# Side-chain requirements of a minibinder against the CinA C-terminal domain

The target was the CinA C-terminal domain from Oxalobacteraceae: MKIVTAESCTAGLIASTLAEPPGCGSWLESAYVTYSEDAKMEALDVSEDTIEQYGLTSEEVACAMAEGALKTAKANLALATTGVAGPSAGDGDVPVGTVCLAWTFKCDNGFRHFSETAHFDGDRNQVRQAATEFALKRVPHYHQKLLTTLTVS

The starting design was a minibinder of 78 residues: MRLDIEDTEKGELKMMFYENADDVEPVLEATFPESLMLQAISIIIDYYLQGVEKKEENPNFDMAKQMKDAENEVRKLN

The predicted pose of the binder on its target:
Amino acid sequence: MKIVTAESCTAGLIASTLAEPPGCGSWLESAYVTYSEDAKMEALDVSEDTIEQYGLTSEEVACAMAEGALKTAKANLALATTGVAGPSAGDGDVPVGTVCLAWTFKCDNGFRHFSETAHFDGDRNQVRQAATEFALKRVPHYHQKLLTTLTVS
Amino acid sequence: MRLDIEDTEKGELKMMFYENADDVEPVLEATFPESLMLQAISIIIDYYLQGVEKKEENPNFDMAKQMKDAENEVRKLN
Repeated sequence: MKIVTAESCTAGLIASTLAEPPGCGSWLESAYVTYSEDAKMEALDVSEDTIEQYGLTSEEVACAMAEGALKTAKANLALATTGVAGPSAGDGDVPVGTVCLAWTFKCDNGFRHFSETAHFDGDRNQVRQAATEFALKRVPHYHQKLLTTLTVS
Repeated sequence: MRLDIEDTEKGELKMMFYENADDVEPVLEATFPESLMLQAISIIIDYYLQGVEKKEENPNFDMAKQMKDAENEVRKLN
């Protein structure tokens, strides 16, 4: 299994954490850090309509980022994060510490999206670290959930 | 197989591996201090992904031993 990351608020911390063990090149393909709205559209093909409809901190944008990364990279799993690490609040009413995450798998017949909205306490770097931990801890969970879904269909 | 990774009430990282997805009891259970959180996670995920690939190639691959080896590798960080 090959992994790509599509990171906004975590700013590459997921990829950096994945790269710590020697030999990570056998399963870590690439990473995209798309901090601005324009970067998400240009690098990951996230549509302006999706951002306008759901907001930058949304599961819908996270899933779009993950799918865009999988369409560009030769990978089977994308981890995406978009959120408000602080100290300033995000657009609209999104509280500081809110992070939307996606675990998107590339399948023979398209993409299978899993997503969550999580809320983390602490300062900016504590939020980024907690989001990174959360994203990685969920990988086996959603991988198993994917396999169960595929065997049923 | 199932791998669960959770936080304990003390903020420690707990890894539980089950041979069958619907098993009630893990065949391997390990807990690591909060100070190692990201390092432990990175090693556990690395071994998990390698083990899944090997198990797909050989259904007799010992995934429980693979995850025990992950635990031993994390403990070398101390």

The site was largely helical. On the target, Leu136 and Pro140 formed a nonpolar patch bordered by Glu133, Lys137 and His143, while Thr17, Pro21, Trp27 and the N-terminal residues made up the adjoining surface. The binder laid its first helix across both regions, and its strands supported one edge, where binder Asp7 formed a salt bridge with target Lys137.

All structures and all changes in binding described here were computed, and none was confirmed by measurement. Each design was made from the best sequence up to that point, termed the template, and compared with it.

## The helix face and its periphery

The first design combined p.Leu3Trp, in the first strand, with p.Ile45Leu, in the helix, and gave a large predicted loss. In the template, binder Leu3 and Ile45 both rested against target Pro140, with Ile45 also reaching Leu136. The variant could not be placed reliably on the target. A bulky indole or a shifted branch point may have disturbed the fit around Pro140, but the two effects could not be separated.

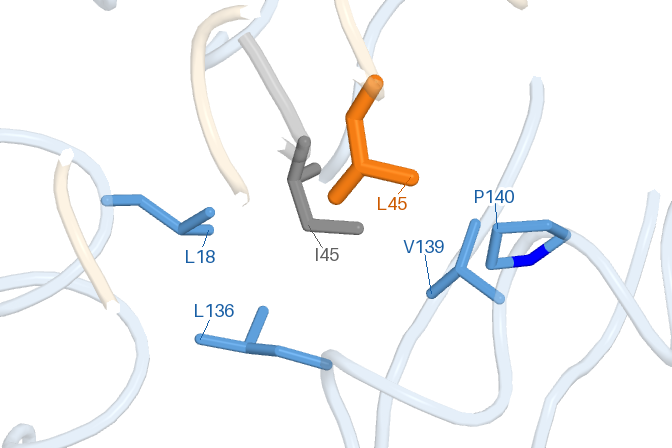
The p.Ile45Leu substitution, with the old side chain in gray, the new one in orange, and target Leu18, Leu136, Val139 and Pro140 in blue. Each close-up shows one of several predicted models, with close polar atoms joined by dashes; the discussion ignores those that don't recur across predictions.

The helix substitution p.Ser42Tyr was computed to be unfavorable. Serine had lain against target Thr17 and Pro21, and tyrosine kept both while adding Leu18. However, binder Leu38, Asp46 and Leu49 lost their respective contacts with target Thr17, Pro21 and Ile3. The ring was probably accommodated at the expense of the seating of the helix as a whole.

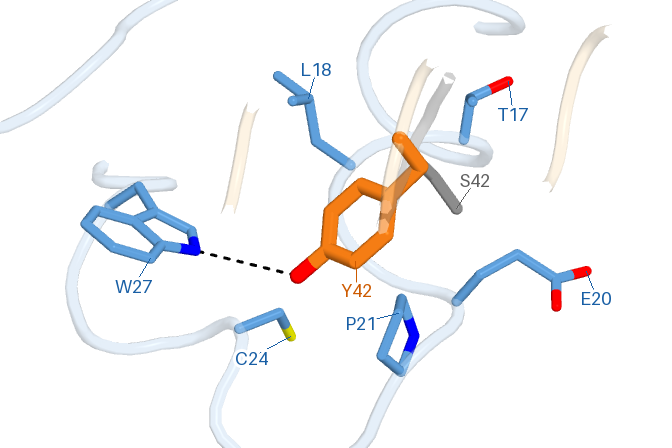
Binder p.Ser42Tyr among target Thr17, Leu18, Glu20, Pro21, Cys24 and Trp27.

In a binder loop, p.Ala21Asn left predicted binding essentially unchanged. Alanine had only grazed target Gln144, whereas the asparagine amide formed a hydrogen bond with it. An exposed hydrogen bond largely replaces bonds to water, which may explain why this one added so little.

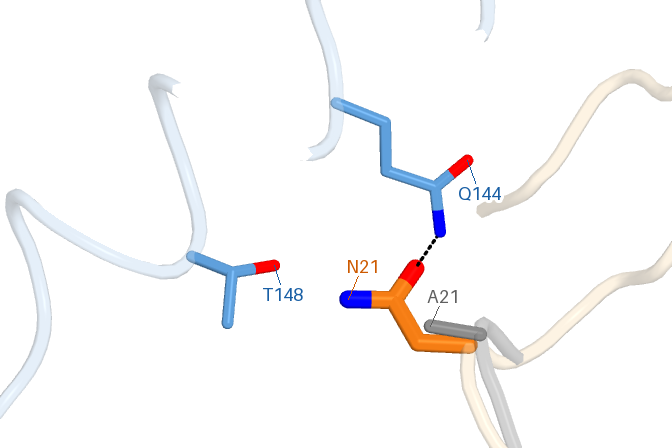
Binder p.Ala21Asn beside target Gln144 and Thr148.

The p.Ser42Asp design was also computed to be neutral. Aspartate retained target Thr17 but not Pro21. Binder Asp46 exchanged target Pro21 for Cys24, binder Gln50 gained target Trp27, and binder Leu49 lost target Ile3. These shifts apparently offset one another, and the substitution was not carried forward.

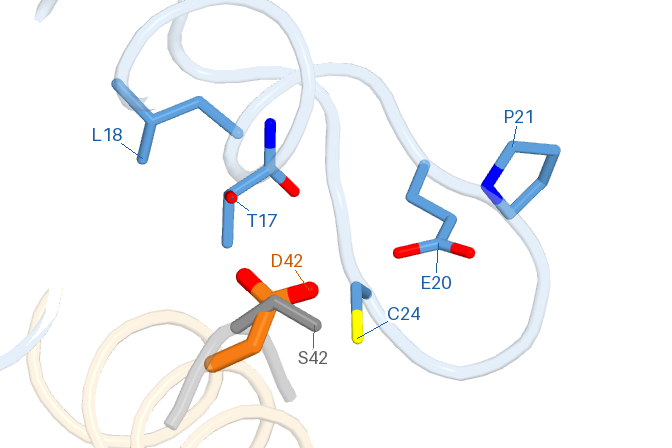
Binder p.Ser42Asp with target Thr17, Leu18, Glu20, Pro21 and Cys24.

Pairing p.Ser42Asn with p.Glu53Tyr, farther along the helix, produced a poorer predicted binder. In the template, Ser42 met target Thr17 and Pro21, and Glu53 lay just within reach of target Met1. No dependable model of the new complex was obtained, so contacts could not explain the loss or assign it to either substitution.

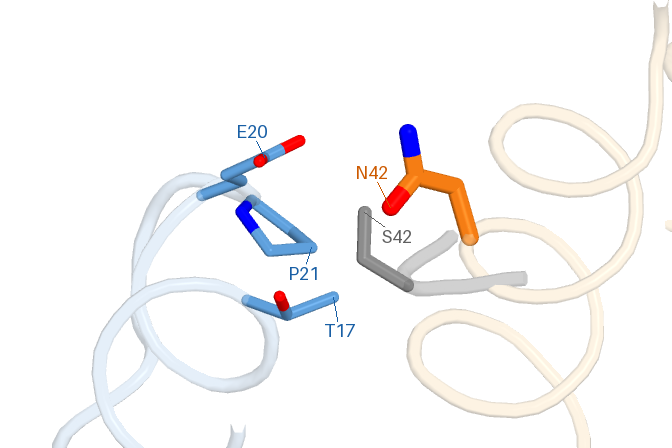
Binder p.Ser42Asn near target Thr17, Glu20 and Pro21.

## The helix from target Leu136 to the N-terminus

The conservative helix substitution p.Ile41Leu gave a predicted gain, and this design became the template. Like isoleucine, leucine lay against target Glu133, Leu136 and Lys137, while binder Tyr48 acquired additional packing against target His143. Leucine branches farther from the backbone and is more readily accepted in a helix. It plausibly fitted better between Leu136 and the aliphatic stems of the two charged residues.

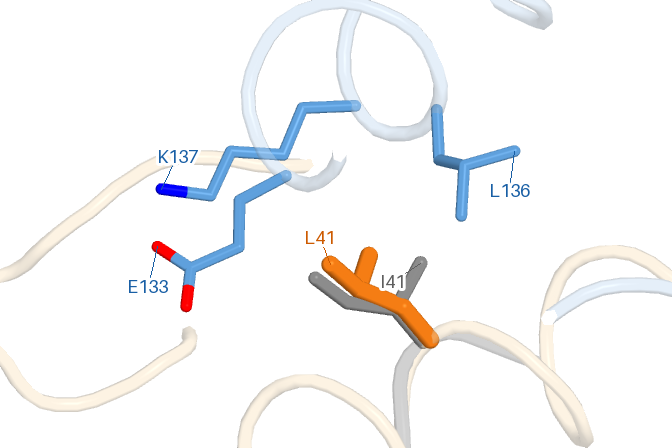
Binder p.Ile41Leu facing target Glu133, Leu136 and Lys137.

On this template, p.Tyr48Leu was computed to be strongly unfavorable. The tyrosine had projected from the helix to cover target Pro140 and His143 and to form a hydrogen bond with the histidine. The variant had no reliable bound arrangement. Leucine offers neither a flat ring nor a hydroxyl, so the result suggested that hydrophobicity alone was insufficient here.

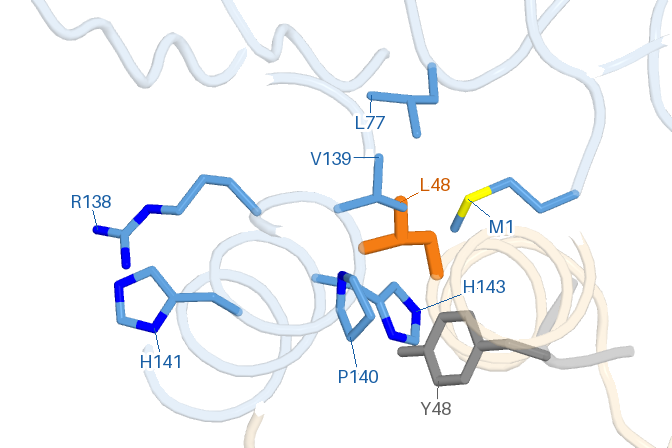
Binder p.Tyr48Leu, overlaid on the template's pose, with target residues including Met1, Pro140 and His143.

Introduced alone, p.Glu53Tyr caused a large predicted loss. The glutamate had made only glancing contact with target Met1, and the variant could not be positioned with confidence, so the contacts left the size of the effect unexplained. The tyrosine may therefore have contributed to the earlier loss with p.Ser42Asn, although the templates differed.

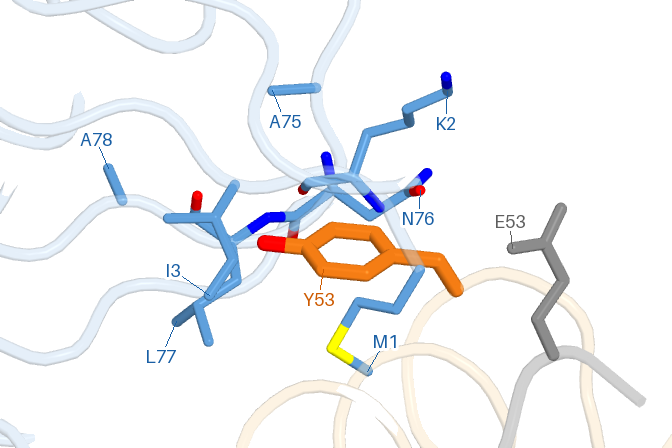
Binder p.Glu53Tyr, overlaid on the template's pose, near target Met1, Lys2, Ile3 and Leu77.

The design carrying p.Leu41Lys and p.Leu49Lys was a much poorer predicted binder. Binder Leu41 had occupied the surface formed by target Glu133, Leu136 and Lys137, and binder Leu49 that formed by target Met1, Ile3 and Trp27. Modelling yielded no trustworthy complex. Burying charge at these largely nonpolar contacts was probably costly, though either lysine could have dominated.

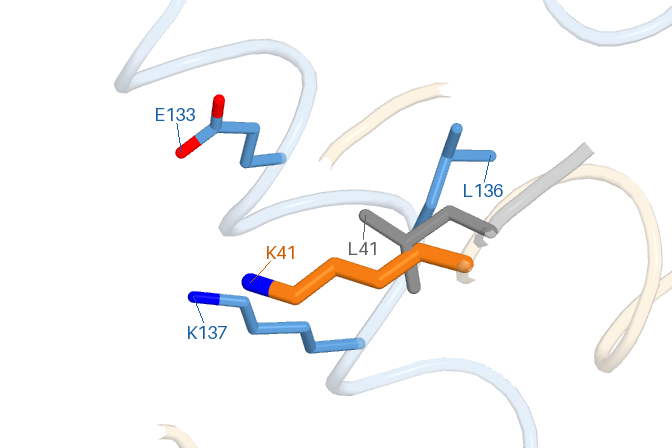
Binder p.Leu41Lys, overlaid on the template's pose, with target Glu133, Leu136 and Lys137.

Shortening the side chain with p.Leu41Val was computed to be unfavorable. Valine still met target Leu136 and Lys137 but no longer reached Glu133, and binder Ile5 lost contact with target Pro140. Leucine had thus outperformed both β-branched residues, which implied that reach and shape both mattered at position 41.

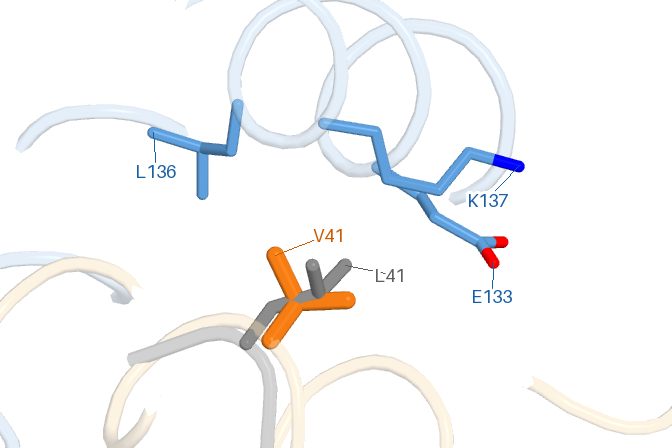
Binder p.Leu41Val opposite target Glu133, Leu136 and Lys137.

## The surface around target Thr17, Pro21 and Trp27

In the middle of the helix, p.Asp46Gly produced a large predicted gain and joined Leu41 in the template. Aspartate had contacted target Pro21 and Trp27, with a hydrogen bond to the latter, whereas glycine scarcely reached Trp27. New interactions appeared on either side: binder Ile43 met target Pro21, binder Gln50 hydrogen-bonded to target Ser26, and the backbones of binder Leu49 and target Met1 formed a hydrogen bond. Removing the carboxylate probably let the helix settle closer and avoided desolvating a charge, outweighing the usual cost of glycine in a helix.

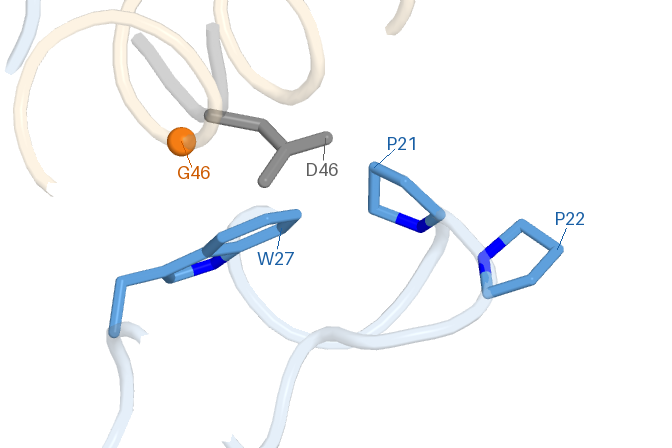
Binder p.Asp46Gly beside target Pro21, Pro22 and Trp27.

Two substitutions toward opposite ends of the helix, p.Leu38Tyr and p.Glu53Val, together gave a predicted loss. Binder Leu38 had touched target Thr17, Gln129, Thr132 and Glu133; tyrosine kept only Thr17 and added Glu20. Valine made firmer contact with target Met1 than glutamate had, but binder Leu41 lost target Leu136. Reduced packing along that target helix was a plausible cause, although neither substitution was tested alone.

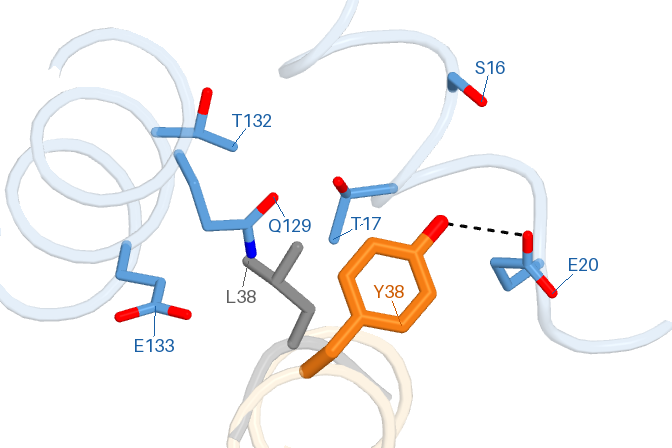
Binder p.Leu38Tyr among target Ser16, Thr17, Glu20, Gln129, Thr132 and Glu133.

Predicted binding was about the same after p.Gln50Glu, and the template was retained. Glutamate preserved the hydrogen bond from the helix to target Ser26 and also packed against that residue, while binder Glu53 gained a hydrogen bond to the backbone of target Met1. An amide and a carboxylate can both accept a hydrogen bond, consistent with their similar performance.

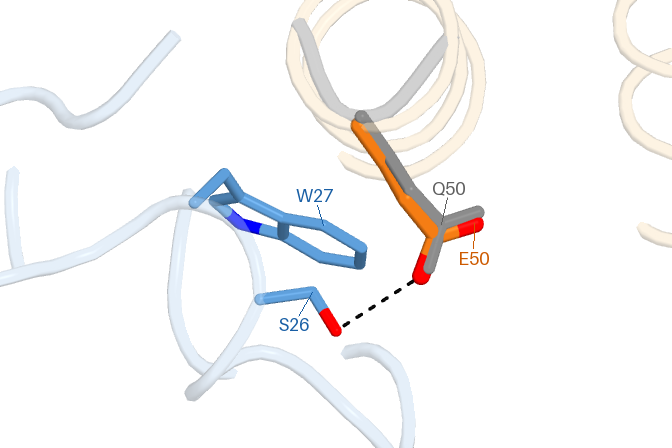
Binder p.Gln50Glu next to target Ser26 and Trp27.

The adjacent helix substitutions p.Ser42Gly and p.Ile43Tyr yielded a better predicted binder, and both were carried forward. Glycine largely withdrew from target Thr17 and Pro21, while tyrosine extended the isoleucine's contact with Pro21 to include Glu20 and Pro22. Binder Gln39, Ile45 and Gln50 gained packing against target Glu20, Leu18 and Trp27, respectively. Aromatic rings associate well with proline, and a smaller neighbor may have eased that approach, but the gain could be credited only to the pair.

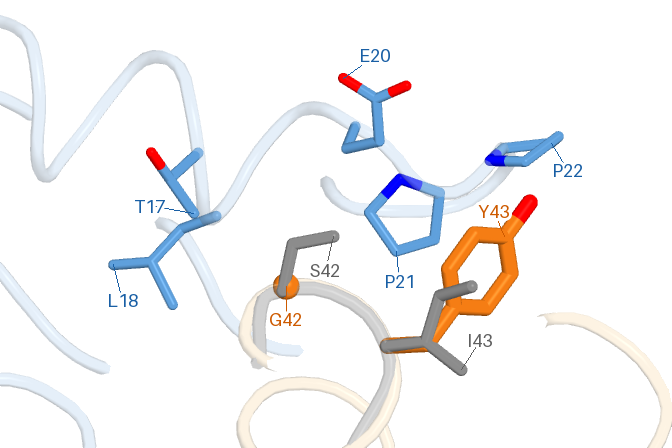
Binder p.Ser42Gly and p.Ile43Tyr with target Thr17, Leu18, Glu20, Pro21 and Pro22.

Combining p.Leu38Tyr with p.Gly46Leu was computed to be highly unfavorable. This time tyrosine kept the leucine's partners, target Thr17, Gln129 and Glu133, and the new Leu46 met target Pro21, Cys24 and Trp27. Peripheral contacts formed from the backbone of binder Met1 to target Gln144 and from binder Glu53 to target Trp27. However, binder Leu41 lost target Lys137, binder Tyr47 lost target Trp27, and binder Leu49 lost its backbone hydrogen bond to target Met1. Renewed bulk at position 46 may have displaced the helix, in keeping with the effect of p.Asp46Gly, though a contribution from Tyr38 could not be excluded.

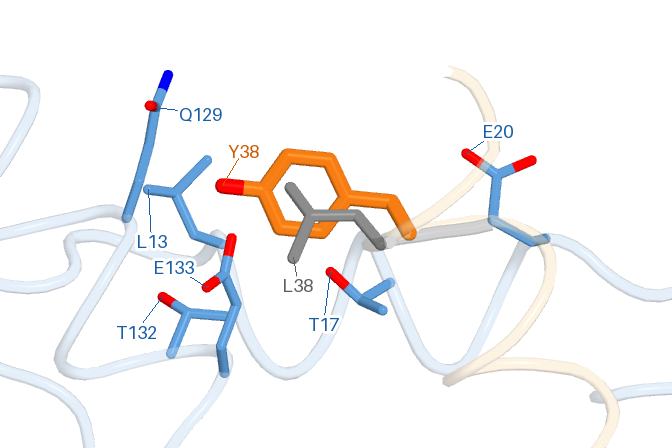
Binder p.Leu38Tyr amid target Leu13, Thr17, Glu20, Gln129, Thr132 and Glu133.

## The first strand and the flanking helical turns

In the first strand, p.Ile5Val made no appreciable difference to predicted binding and was not adopted. Isoleucine had spanned target Lys137 and Pro140, whereas valine reached only Lys137. The missing contact was probably dispensable because binder Leu3, Ile45 and Tyr48 also covered the proline.

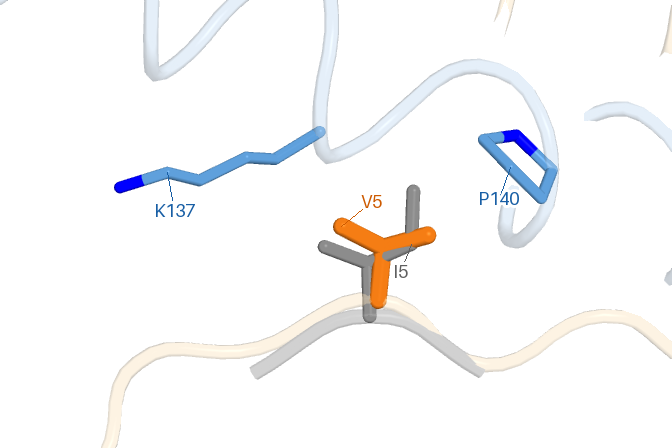
Binder p.Ile5Val alongside target Lys137 and Pro140.

A predicted loss followed from p.Gly42Glu. Where glycine had only brushed target Thr17 and Pro21, glutamate pressed against both and against Glu20, bringing two negative charges together. Binder Leu38 lost target Gln129 and Glu133, and binder Gln39 lost target Glu20. New contacts from binder Met37 to target Lys137 and from binder Glu53 to the backbone of target Met1 did not compensate. Repulsion may have contributed, but because aspartate had been tolerated on an earlier template and tyrosine had not, side-chain size probably mattered as well.

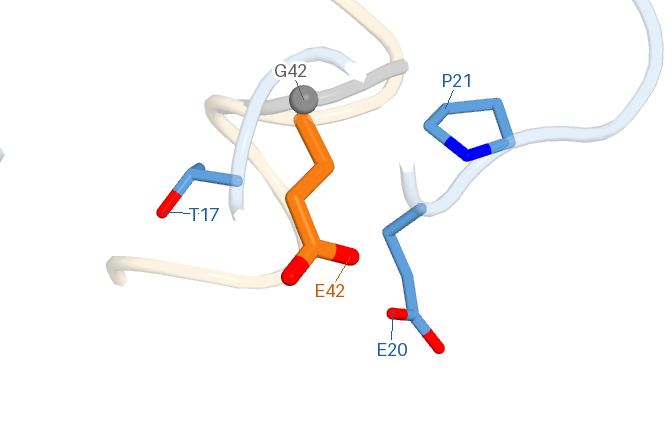
Binder p.Gly42Glu facing target Thr17, Glu20 and Pro21.

Late in the helix, p.Val52Leu was computed to be neutral, and valine was kept. Both side chains lay against target Met1 and His143. The additional carbon found no new partner, suggesting that this edge had room for a larger aliphatic residue without rewarding it.

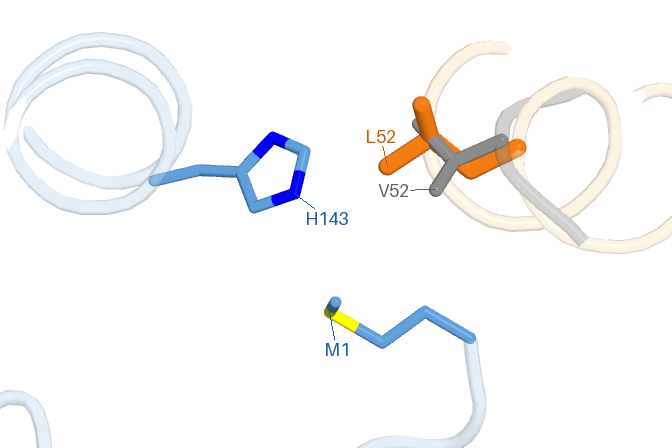
Binder p.Val52Leu with target Met1 and His143.

The p.Leu38Gln design roughly matched the template in predicted binding and did not replace it. Glutamine gave up the leucine's contacts with target Gln129 and Glu133 but remained against Thr17 and formed a hydrogen bond with it. Binder Gln39, Leu41 and Tyr43 lost target Glu20, Leu136 and Pro22, respectively. The polar interaction may have balanced the reduced packing.

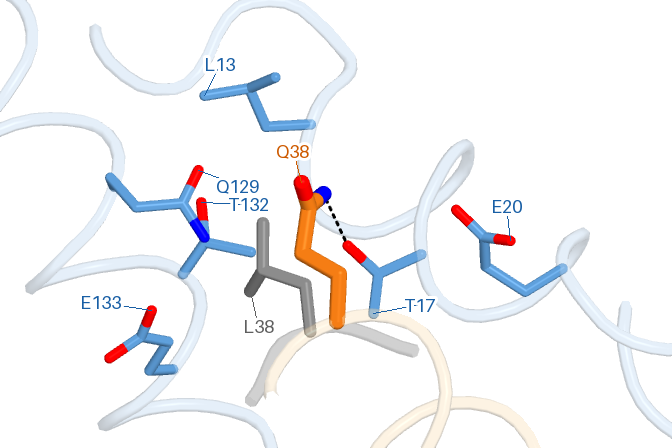
Binder p.Leu38Gln among target Leu13, Thr17, Glu20, Gln129, Thr132 and Glu133.

## The interface as a whole

The best design carried p.Ile41Leu, p.Ser42Gly, p.Ile43Tyr and p.Asp46Gly. It was a far better predicted binder than the starting design, and its interface was modelled with confidence.

Its sequence was: MRLDIEDTEKGELKMMFYENADDVEPVLEATFPESLMLQALGYIIGYYLQGVEKKEENPNFDMAKQMKDAENEVRKLN

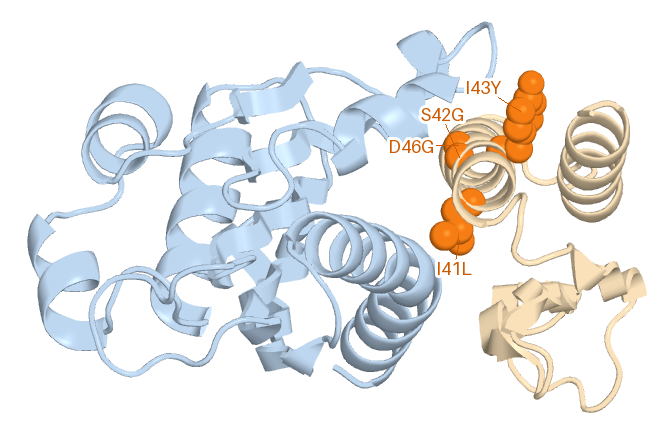
The final complex, with the target in pale blue, the binder in pale orange, and side chains that differ from the starting design as orange spheres.

The predictions favored a helix with a well-fitted nonpolar face. Binder Leu41 and Ile45 covered the region around target Leu136, with leucine preferred to isoleucine or valine at position 41. Binder Tyr48 supplied a ring and a hydrogen bond at target His143, and binder Leu49 engaged target Met1, Ile3 and Trp27. From the strands, binder Leu3, Ile5 and Leu13 flanked target Lys137 and Pro140, together with the salt bridge from binder Asp7, which was never varied.

Opposite target Pro21 and Trp27, the predictions favored minimal bulk: glycine at binder position 46 above all, and glycine at 42 paired with tyrosine at 43. They tolerated valine at binder position 5, asparagine at 21, glutamine at 38, glutamate at 50 and leucine at 52. They argued against tyrosine or glutamate at 42, leucine at 48 and tyrosine at 53. Lysines at 41 and 49, tryptophan at 3 with leucine at 45, and tyrosine at 38 with leucine at 46 or valine at 53 were disfavored as pairs. Overall, predicted binding appeared to depend more on how the whole helix was seated than on the contacts added by any one side chain.